Designing a minibinder for a DUF2750 domain-containing protein

The target is a DUF2750 domain-containing protein: MTTANNTEQHDVILGLGAKKRLAFMFETTQQFKQVWILNDDDGCVMLTNEDDDCVPVWPTREFAQAWATGEWEGCTPKAIPTQDWINRWTPGLEDDDLLIAVFPTEDDDGTILFPDEFDTQLKMPKKKY

The starting binder is: MKNNAYIGFLWNPEDWDELYDEGYTEAEVKAYRKAARVKEKEGLAAFGIERAKRWLAEYRAQQ

The two are predicted to dock like this:
């Protein structure tokens, strides 16, 4: 796949509604066994959604990087292996009453999930639906 | 949209292990993480592990 083709597919995927981006997220993480967050030396990016705080996650480095604009351009994507997510992130998020914002874009914060809902999807085997 | 974003200070489980190695409990580290996520209201600004240790020392002194 060329860089131009990747850019066109990238823009198409970004333009999907939150439900289709959610499906893309899980298909991708089930295949590659990792979740992308944004972080700097101080910690990870979080979002406030109404009264709830969320950790935003992305399916690839490139989609996480695309979100990191303006004052967030100093943040870098970090891959968290699915095993580390299940073992450390899910229980930490539950302990701290944090939710997960799946695949946010410039236009919306994506689908908001509880950590156990997200964890369940990460544990599913890759599907061919 | 991004005006709702912030940095969750020391919210990286790998970094918590250094605090555990220093003898802080899971409950103490959780208390720090909760305080550090309070946005601007309480004026807490944590810049990684060393500021977390200072906050934790003060937290213990108040217990």
């Amino acid at each position: 796949m060329t860089t131009a083709n990747n850019t066109e597919q990238h823009d198409v995927i970004l333009g999907l509604g939150a439900k289709k981006r959610l499906a893309f997220m899980f298909e991708t993480t089930q295949q590659f066994k990792q979740v992308w967050i944004l972080n700097d030396d101080d910690g990870c990016v979080m979002l406030t959604n109404e009264d709830d705080d969320c950790v935003p996650v992305w399916p690839t480095r490139e989609f996480a990087q695309a979100w990191a604009t303006g004052e967030w351009e100093g943040c870098t994507p970090k891959a968290i292996p699915t095993q580390d997510w299940i073992n450390r992130w899910t229980p930490g998020l539950e302990d701290d009453d944090l939710l997960i914002a799946v695949f946010p874009t410039e236009d919306d914060d994506g689908t908001i999930l509880f950590p156990d809902e997200f964890d369940t999807q990460l544990k599913m085997p890759k599907k061919k639906y | 949209m991004k005006n709702n974003a912030y940095i969750g200070f020391l919210w990286n489980p790998e970094d918590w292990d250094e605090l555990y190695d220093e003898g802080y409990t899971e409950a103490e580290v959780k208390a720090y993480r909760k305080a550090a996520r309070v946005k601007e209201k309480e004026g807490l600004a944590a810049f990684g592990i060393e500021r977390a240790k200072r906050w934790l020392a003060e937290y213990r002194a108040q217990q």

Every structure and outcome here is a computed prediction, not a laboratory measurement.

1. With the starting binder as the template, what happens on changing its isoleucine 7 and arginine 37 to glycine? Ile7, on the binder's strand, rests against target Asp40, Asp42, Gly43, Val45 and Trp72, while Arg37, in helix 2, forms a salt bridge with target Asp96 and touches Leu98. Predicted binding is weaker. The mutant has no reliable bound position, plausibly because both packing and charge pairing are removed.

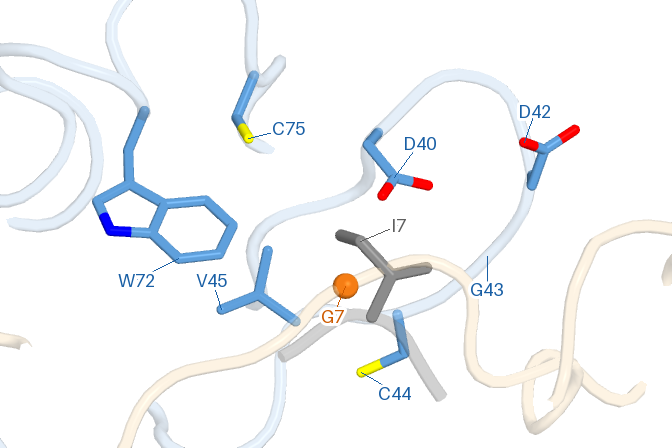
Isoleucine 7 (gray) to glycine (orange), with target residues in blue, including Asp42, Val45 and Trp72. Here and below, any dashes link polar atoms that lie close in one sampled model; the discussion ignores those that don't recur across predictions.

2. What about isoleucine 7 to valine with arginine 37 to glutamate, at those same contacts? Predicted binding is far weaker, and the placement is uncertain. Valine offers less packing surface and glutamate may repel target Asp96, but their effects cannot be separated.

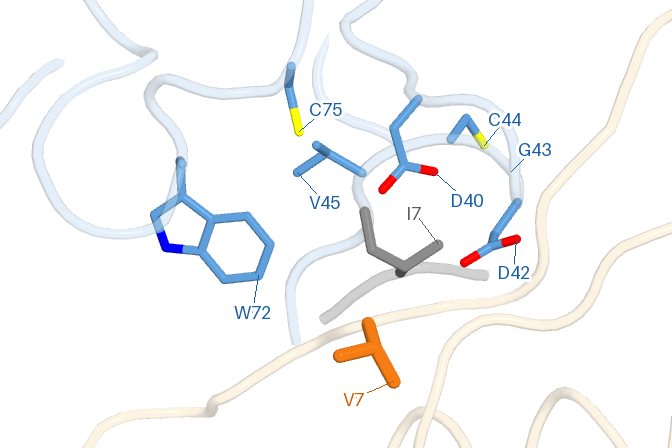
Isoleucine 7 to valine, overlaid on the template's pose, near target Asp42, Val45 and Trp72.

3. How do lysine 2 to arginine and glutamate 14 to phenylalanine fare? Binder Lys2, in a loop, hydrogen-bonds to target Thr69 and the Trp67 backbone, lies against Trp67 and Trp72, and pairs with Glu106. Binder Glu14, in helix 1, pairs with target Lys78. This mutant has much weaker predicted binding. No dependable complex emerges; arginine may fit the lysine's niche poorly, and phenylalanine cannot form a salt bridge.

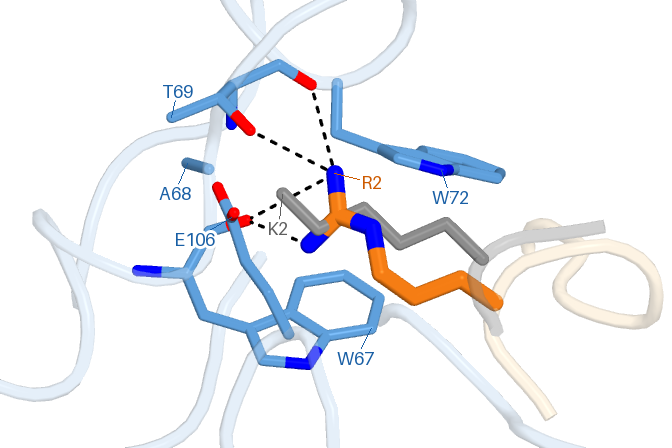
Lysine 2 to arginine, beside target Trp67, Thr69, Trp72 and Glu106.

4. What does phenylalanine 9 to valine do? This strand residue leans on target Asp42. Predicted binding is about the same, so the template stays. Valine only grazes Asp42, while binder Arg37 gains a salt bridge to target Asp53. The ring appears dispensable.

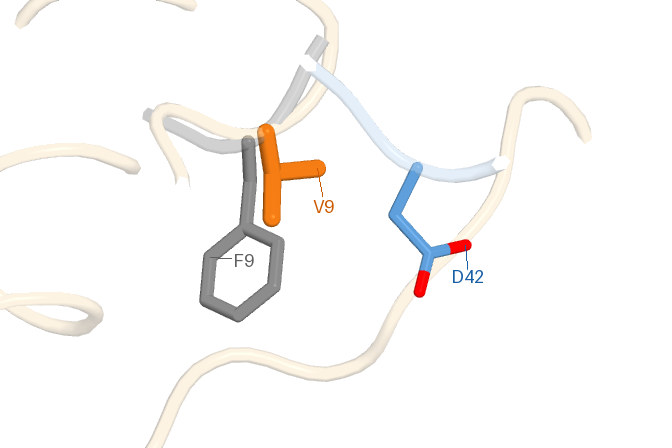
Phenylalanine 9 to valine, next to target Asp42.

5. What follows from arginine 33 to lysine, where helix 2 makes a salt bridge with target Asp96? Predicted binding weakens. Lysine hardly reaches Asp96, and binder Leu10 and Pro13 lose backbone hydrogen bonds to target Asp42 and Arg88. Arginine's reach and shape probably matter alongside its charge.

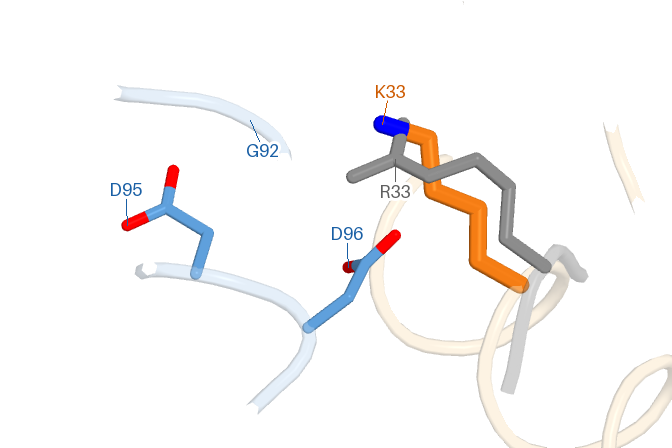
Arginine 33 to lysine, near target Gly92, Asp95 and Asp96.

6. How about proline 13 to valine with arginine 33 to leucine? Binder Pro13, in helix 1, sits against target Arg88 and Trp89, its backbone hydrogen-bonded to Arg88; binder Arg33 pairs with target Asp96. The result is far weaker predicted binding. The new contacts are uncertain, but leucine cannot keep the salt bridge, and valine may not reproduce proline's fit.

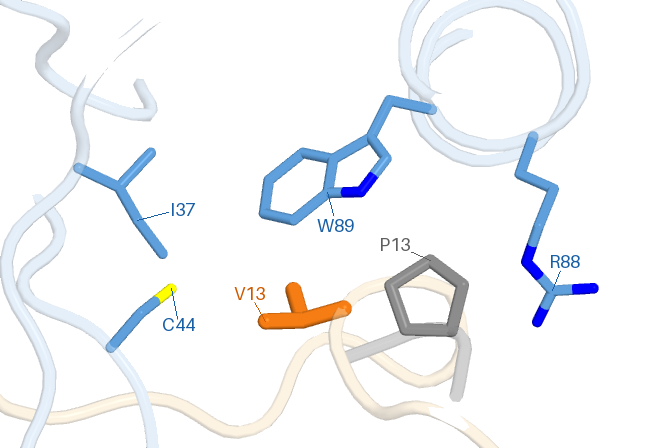
Proline 13 to valine, with target Cys44, Arg88 and Trp89.

7. What comes of proline 13 to tyrosine and arginine 37 to lysine? The proline meets target Arg88 and Trp89, and the arginine holds both the side chain and backbone of target Asp96. Binding is predicted to be weaker. With no trustworthy placement, tyrosine's bulk and lysine's shorter reach are only possible causes.

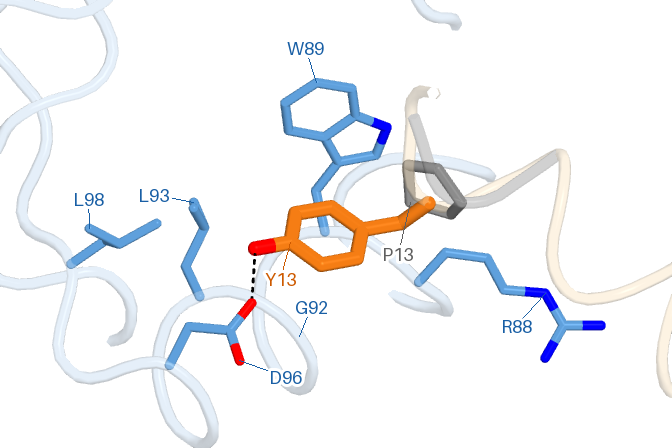
Proline 13 to tyrosine, near target Arg88, Trp89 and Gly92.

8. What is the effect of methionine 1 to arginine and leucine 10 to asparagine? Both lie in loops: Met1 touches target Asp107 and Asp108, and binder Leu10 bonds backbone to backbone with target Asp42. Predicted binding is essentially unchanged, and neither mutation is kept. Arginine merely brushes target Glu106, while asparagine retains the backbone bond, suggesting that neither original side chain is essential.

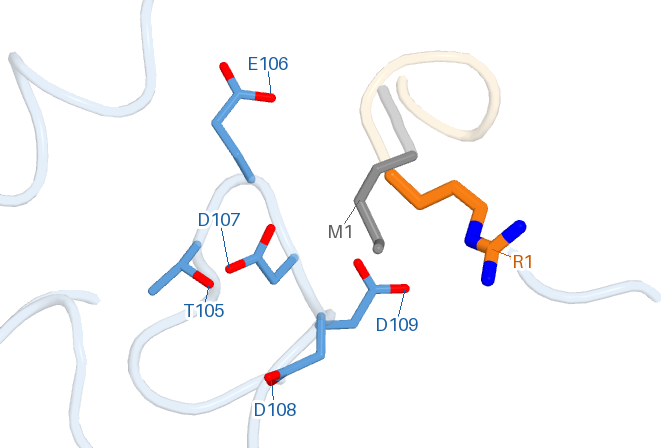
Methionine 1 to arginine, alongside target Glu106, Asp107 and Asp108.

9. How does the binder respond to glycine 8 to isoleucine with proline 13 to glutamine? Its strand residue Gly8 shares a backbone hydrogen bond with target Cys44, and its Pro13 contacts target Arg88 and Trp89. Predicted binding becomes much weaker. The mutant cannot be placed reliably; a branched side chain may crowd the paired strands, though losing proline could also contribute.

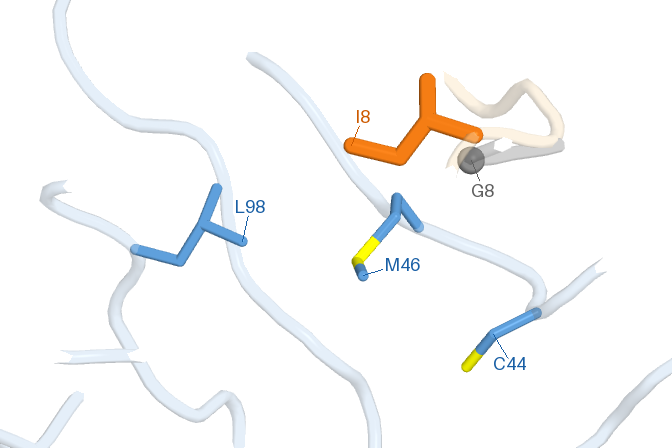
Glycine 8 to isoleucine, near target Cys44, Met46 and Leu98.

10. What do alanine 5 to tyrosine and arginine 33 to valine bring? The strand's Ala5 nestles against target Trp72, and binder Arg33 pairs with target Asp96. They give far weaker predicted binding, with no settled arrangement. Tyrosine may be too large, but the missing salt bridge is another candidate.

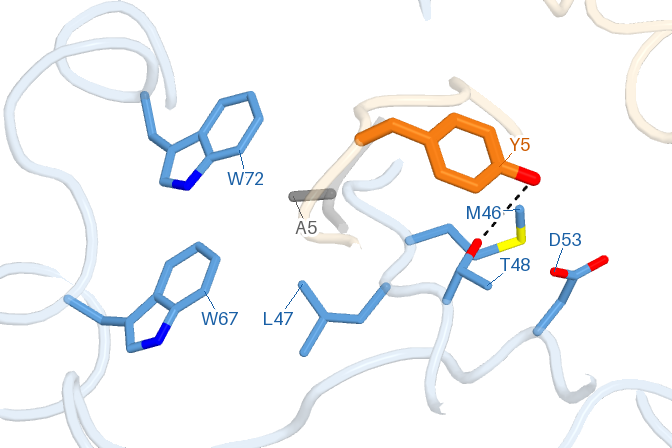
Alanine 5 to tyrosine, with target Leu47, Trp67 and Trp72.

11. What happens with tryptophan 11 to tyrosine and lysine 30 to tyrosine? Binder Trp11 reaches from a loop to target Met46, Trp89, Gly92, Leu93 and Leu98, and hydrogen-bonds to Asp96. Binder Lys30, in helix 2, bonds to the backbone of target Asp95. Predicted binding is much weaker. No convincing complex forms, perhaps because a smaller ring covers less of that nonpolar patch, although both mutations may matter.

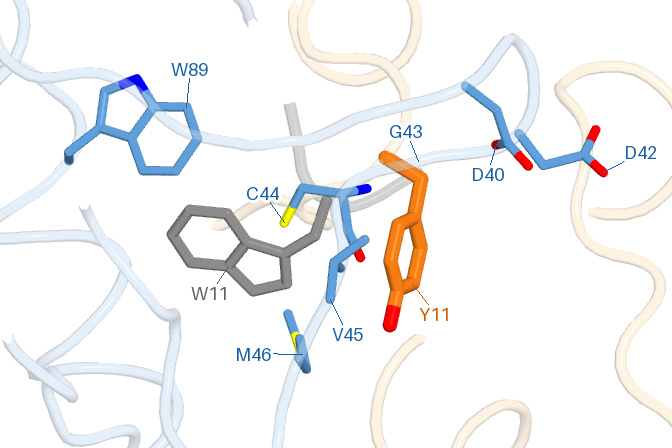
Tryptophan 11 to tyrosine, overlaid on the template's pose, near target Cys44, Met46 and Trp89.

12. How about tyrosine 6 to phenylalanine with phenylalanine 9 to valine? The strand's Tyr6 pairs backbones with target Met46, touches Met46 and Asp53, and hydrogen-bonds to Asp53; binder Phe9 touches target Asp42. Predicted binding is stronger, and this mutant becomes the template. Phe6 keeps the packing and backbone bond without the hydroxyl, and binder Arg37 switches its salt bridge from target Asp96 to Asp53. Since Val9 alone makes little difference, position 6 is the likelier cause.

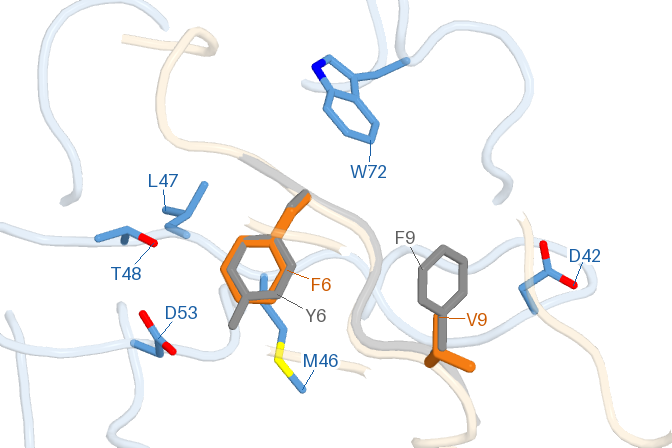
Tyrosine 6 to phenylalanine and phenylalanine 9 to valine, with target Asp42, Met46 and Asp53.

13. What comes of lysine 39 to alanine and phenylalanine 47 to histidine? Binder Lys39, in helix 2, has no lasting target contact, and its loop residue Phe47 only skims target Asp42. Binding is predicted to be stronger, so both mutations join the template. The new residues make similarly little contact, leaving the gain unexplained.

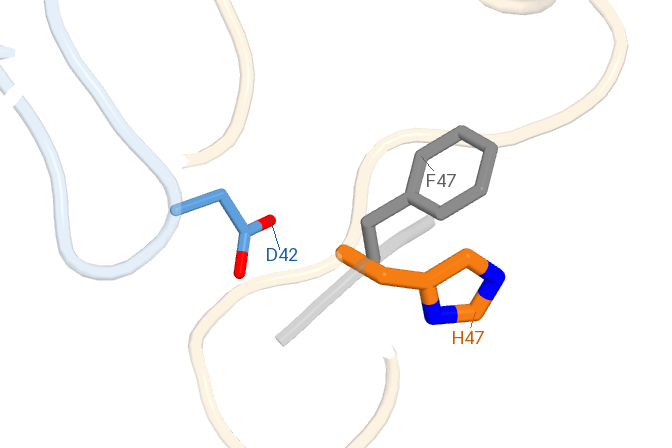
Phenylalanine 47 to histidine, beside target Asp42.

14. What does returning phenylalanine 6 to tyrosine do? Binder Phe6 now lies against target Met46, Leu47 and Asp53. Predicted binding weakens, and phenylalanine stays. Tyrosine regains its hydrogen bond to target Asp53 but loses the Leu47 contact, while binder Arg37 moves its salt bridge back to target Asp96. This single mutation suggests that the hydroxyl's bond does not repay the cost of placing a polar group here.

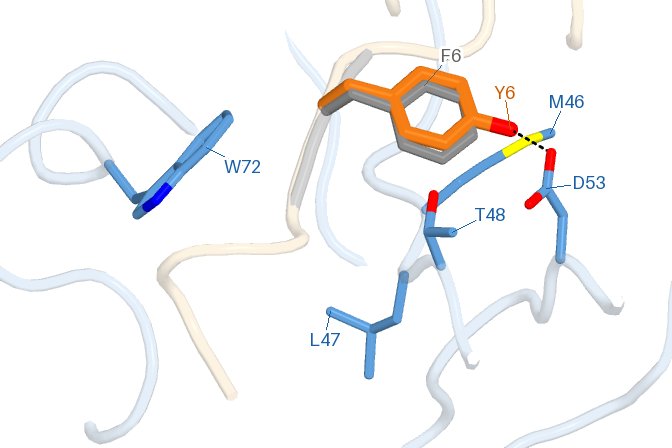
Phenylalanine 6 to tyrosine, near target Met46, Leu47 and Asp53.

15. How do isoleucine 7 to phenylalanine and arginine 33 to histidine fare? The isoleucine fits among target Asp40, Asp42, Gly43, Val45 and Trp72, and the arginine pairs with Asp96. Predicted binding is far weaker. Phenylalanine gains target Cys75 but loses Asp42, Gly43 and Val45, and histidine replaces the salt bridge with a hydrogen bond. Poorer fit and lost charge may both contribute.

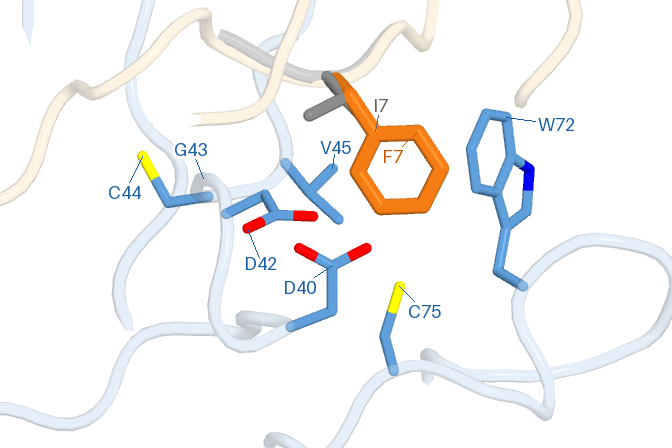
Isoleucine 7 to phenylalanine, with target Asp40, Val45, Trp72 and Cys75.

16. What about tryptophan 11 to methionine with proline 13 to aspartate? The tryptophan covers the patch around target Met46 and Leu93, and the proline adjoins Arg88 and Trp89. Much weaker predicted binding follows, and the bound position is unclear. Methionine lacks tryptophan's broad ring and hydrogen-bond donor, while aspartate may sit poorly against target Trp89; either could be responsible.

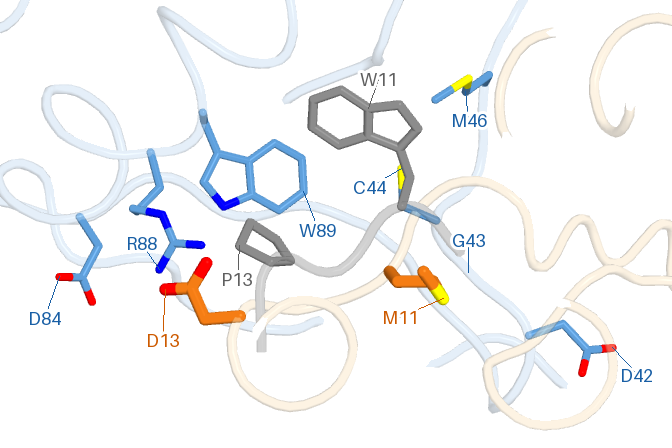
Tryptophan 11 to methionine and proline 13 to aspartate, overlaid on the template's pose, near target Met46, Arg88 and Trp89.

17. What is the effect of alanine 57 to glutamate, at a helix 3 position with no persistent target contact? Predicted binding is stronger, and the mutation is kept. Glutamate makes no lasting contact either, so the interface does not explain the gain; an effect on the binder's own fold is possible.

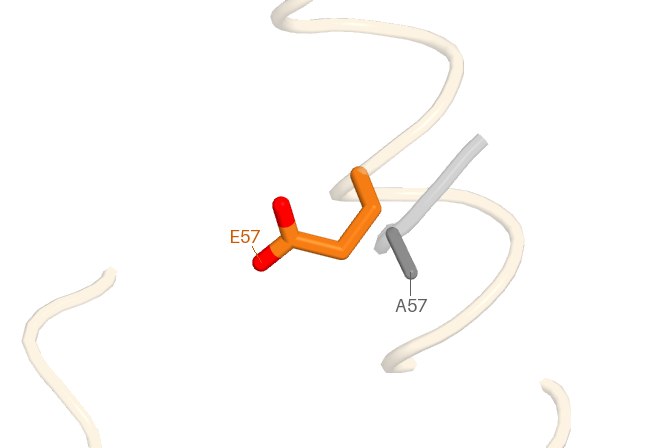
Alanine 57 to glutamate, with no target residue close enough to draw.

The best design carries Phe6, Val9, Ala39, His47 and Glu57, and its predicted binding is far stronger than the starting binder's. Its sequence is: MKNNAFIGVLWNPEDWDELYDEGYTEAEVKAYRKAARVAEKEGLAAHGIERAKRWLEEYRAQQ

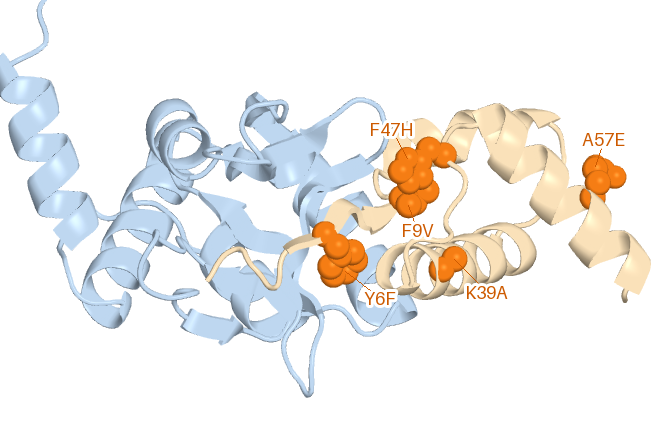
The final complex, with the target pale blue, the binder pale orange and side chains that differ from the start as orange spheres.

What does this target want from a binder? The predictions favor backbone hydrogen bonds from binder positions 4, 6, 8 and 10 to target Thr48, Met46, Cys44 and Asp42. Along that stretch, phenylalanine is preferred to tyrosine at 6, and the best design retains small residues at 5 and 8 and isoleucine at 7. Binder Trp11 and Pro13 supply nonpolar packing around target Trp89.

Positive side chains meet the acidic surface: binder Lys2 pairs with target Glu106, binder Arg33 with target Asp96, and binder Arg37 and Lys41 with target Asp53. Conversely, binder Glu14 and Asp17 pair with target Lys78 and Arg88. Binder positions 1, 9 and 10 tolerate the replacements tried.

The predictions argue most directly against a ring hydroxyl at 6 and against shortening Arg33 to lysine. They also discourage bulk at 5 or 8, resizing Ile7, and replacing binder Lys2, Trp11, Pro13 or Arg37, though that evidence comes only from paired mutations.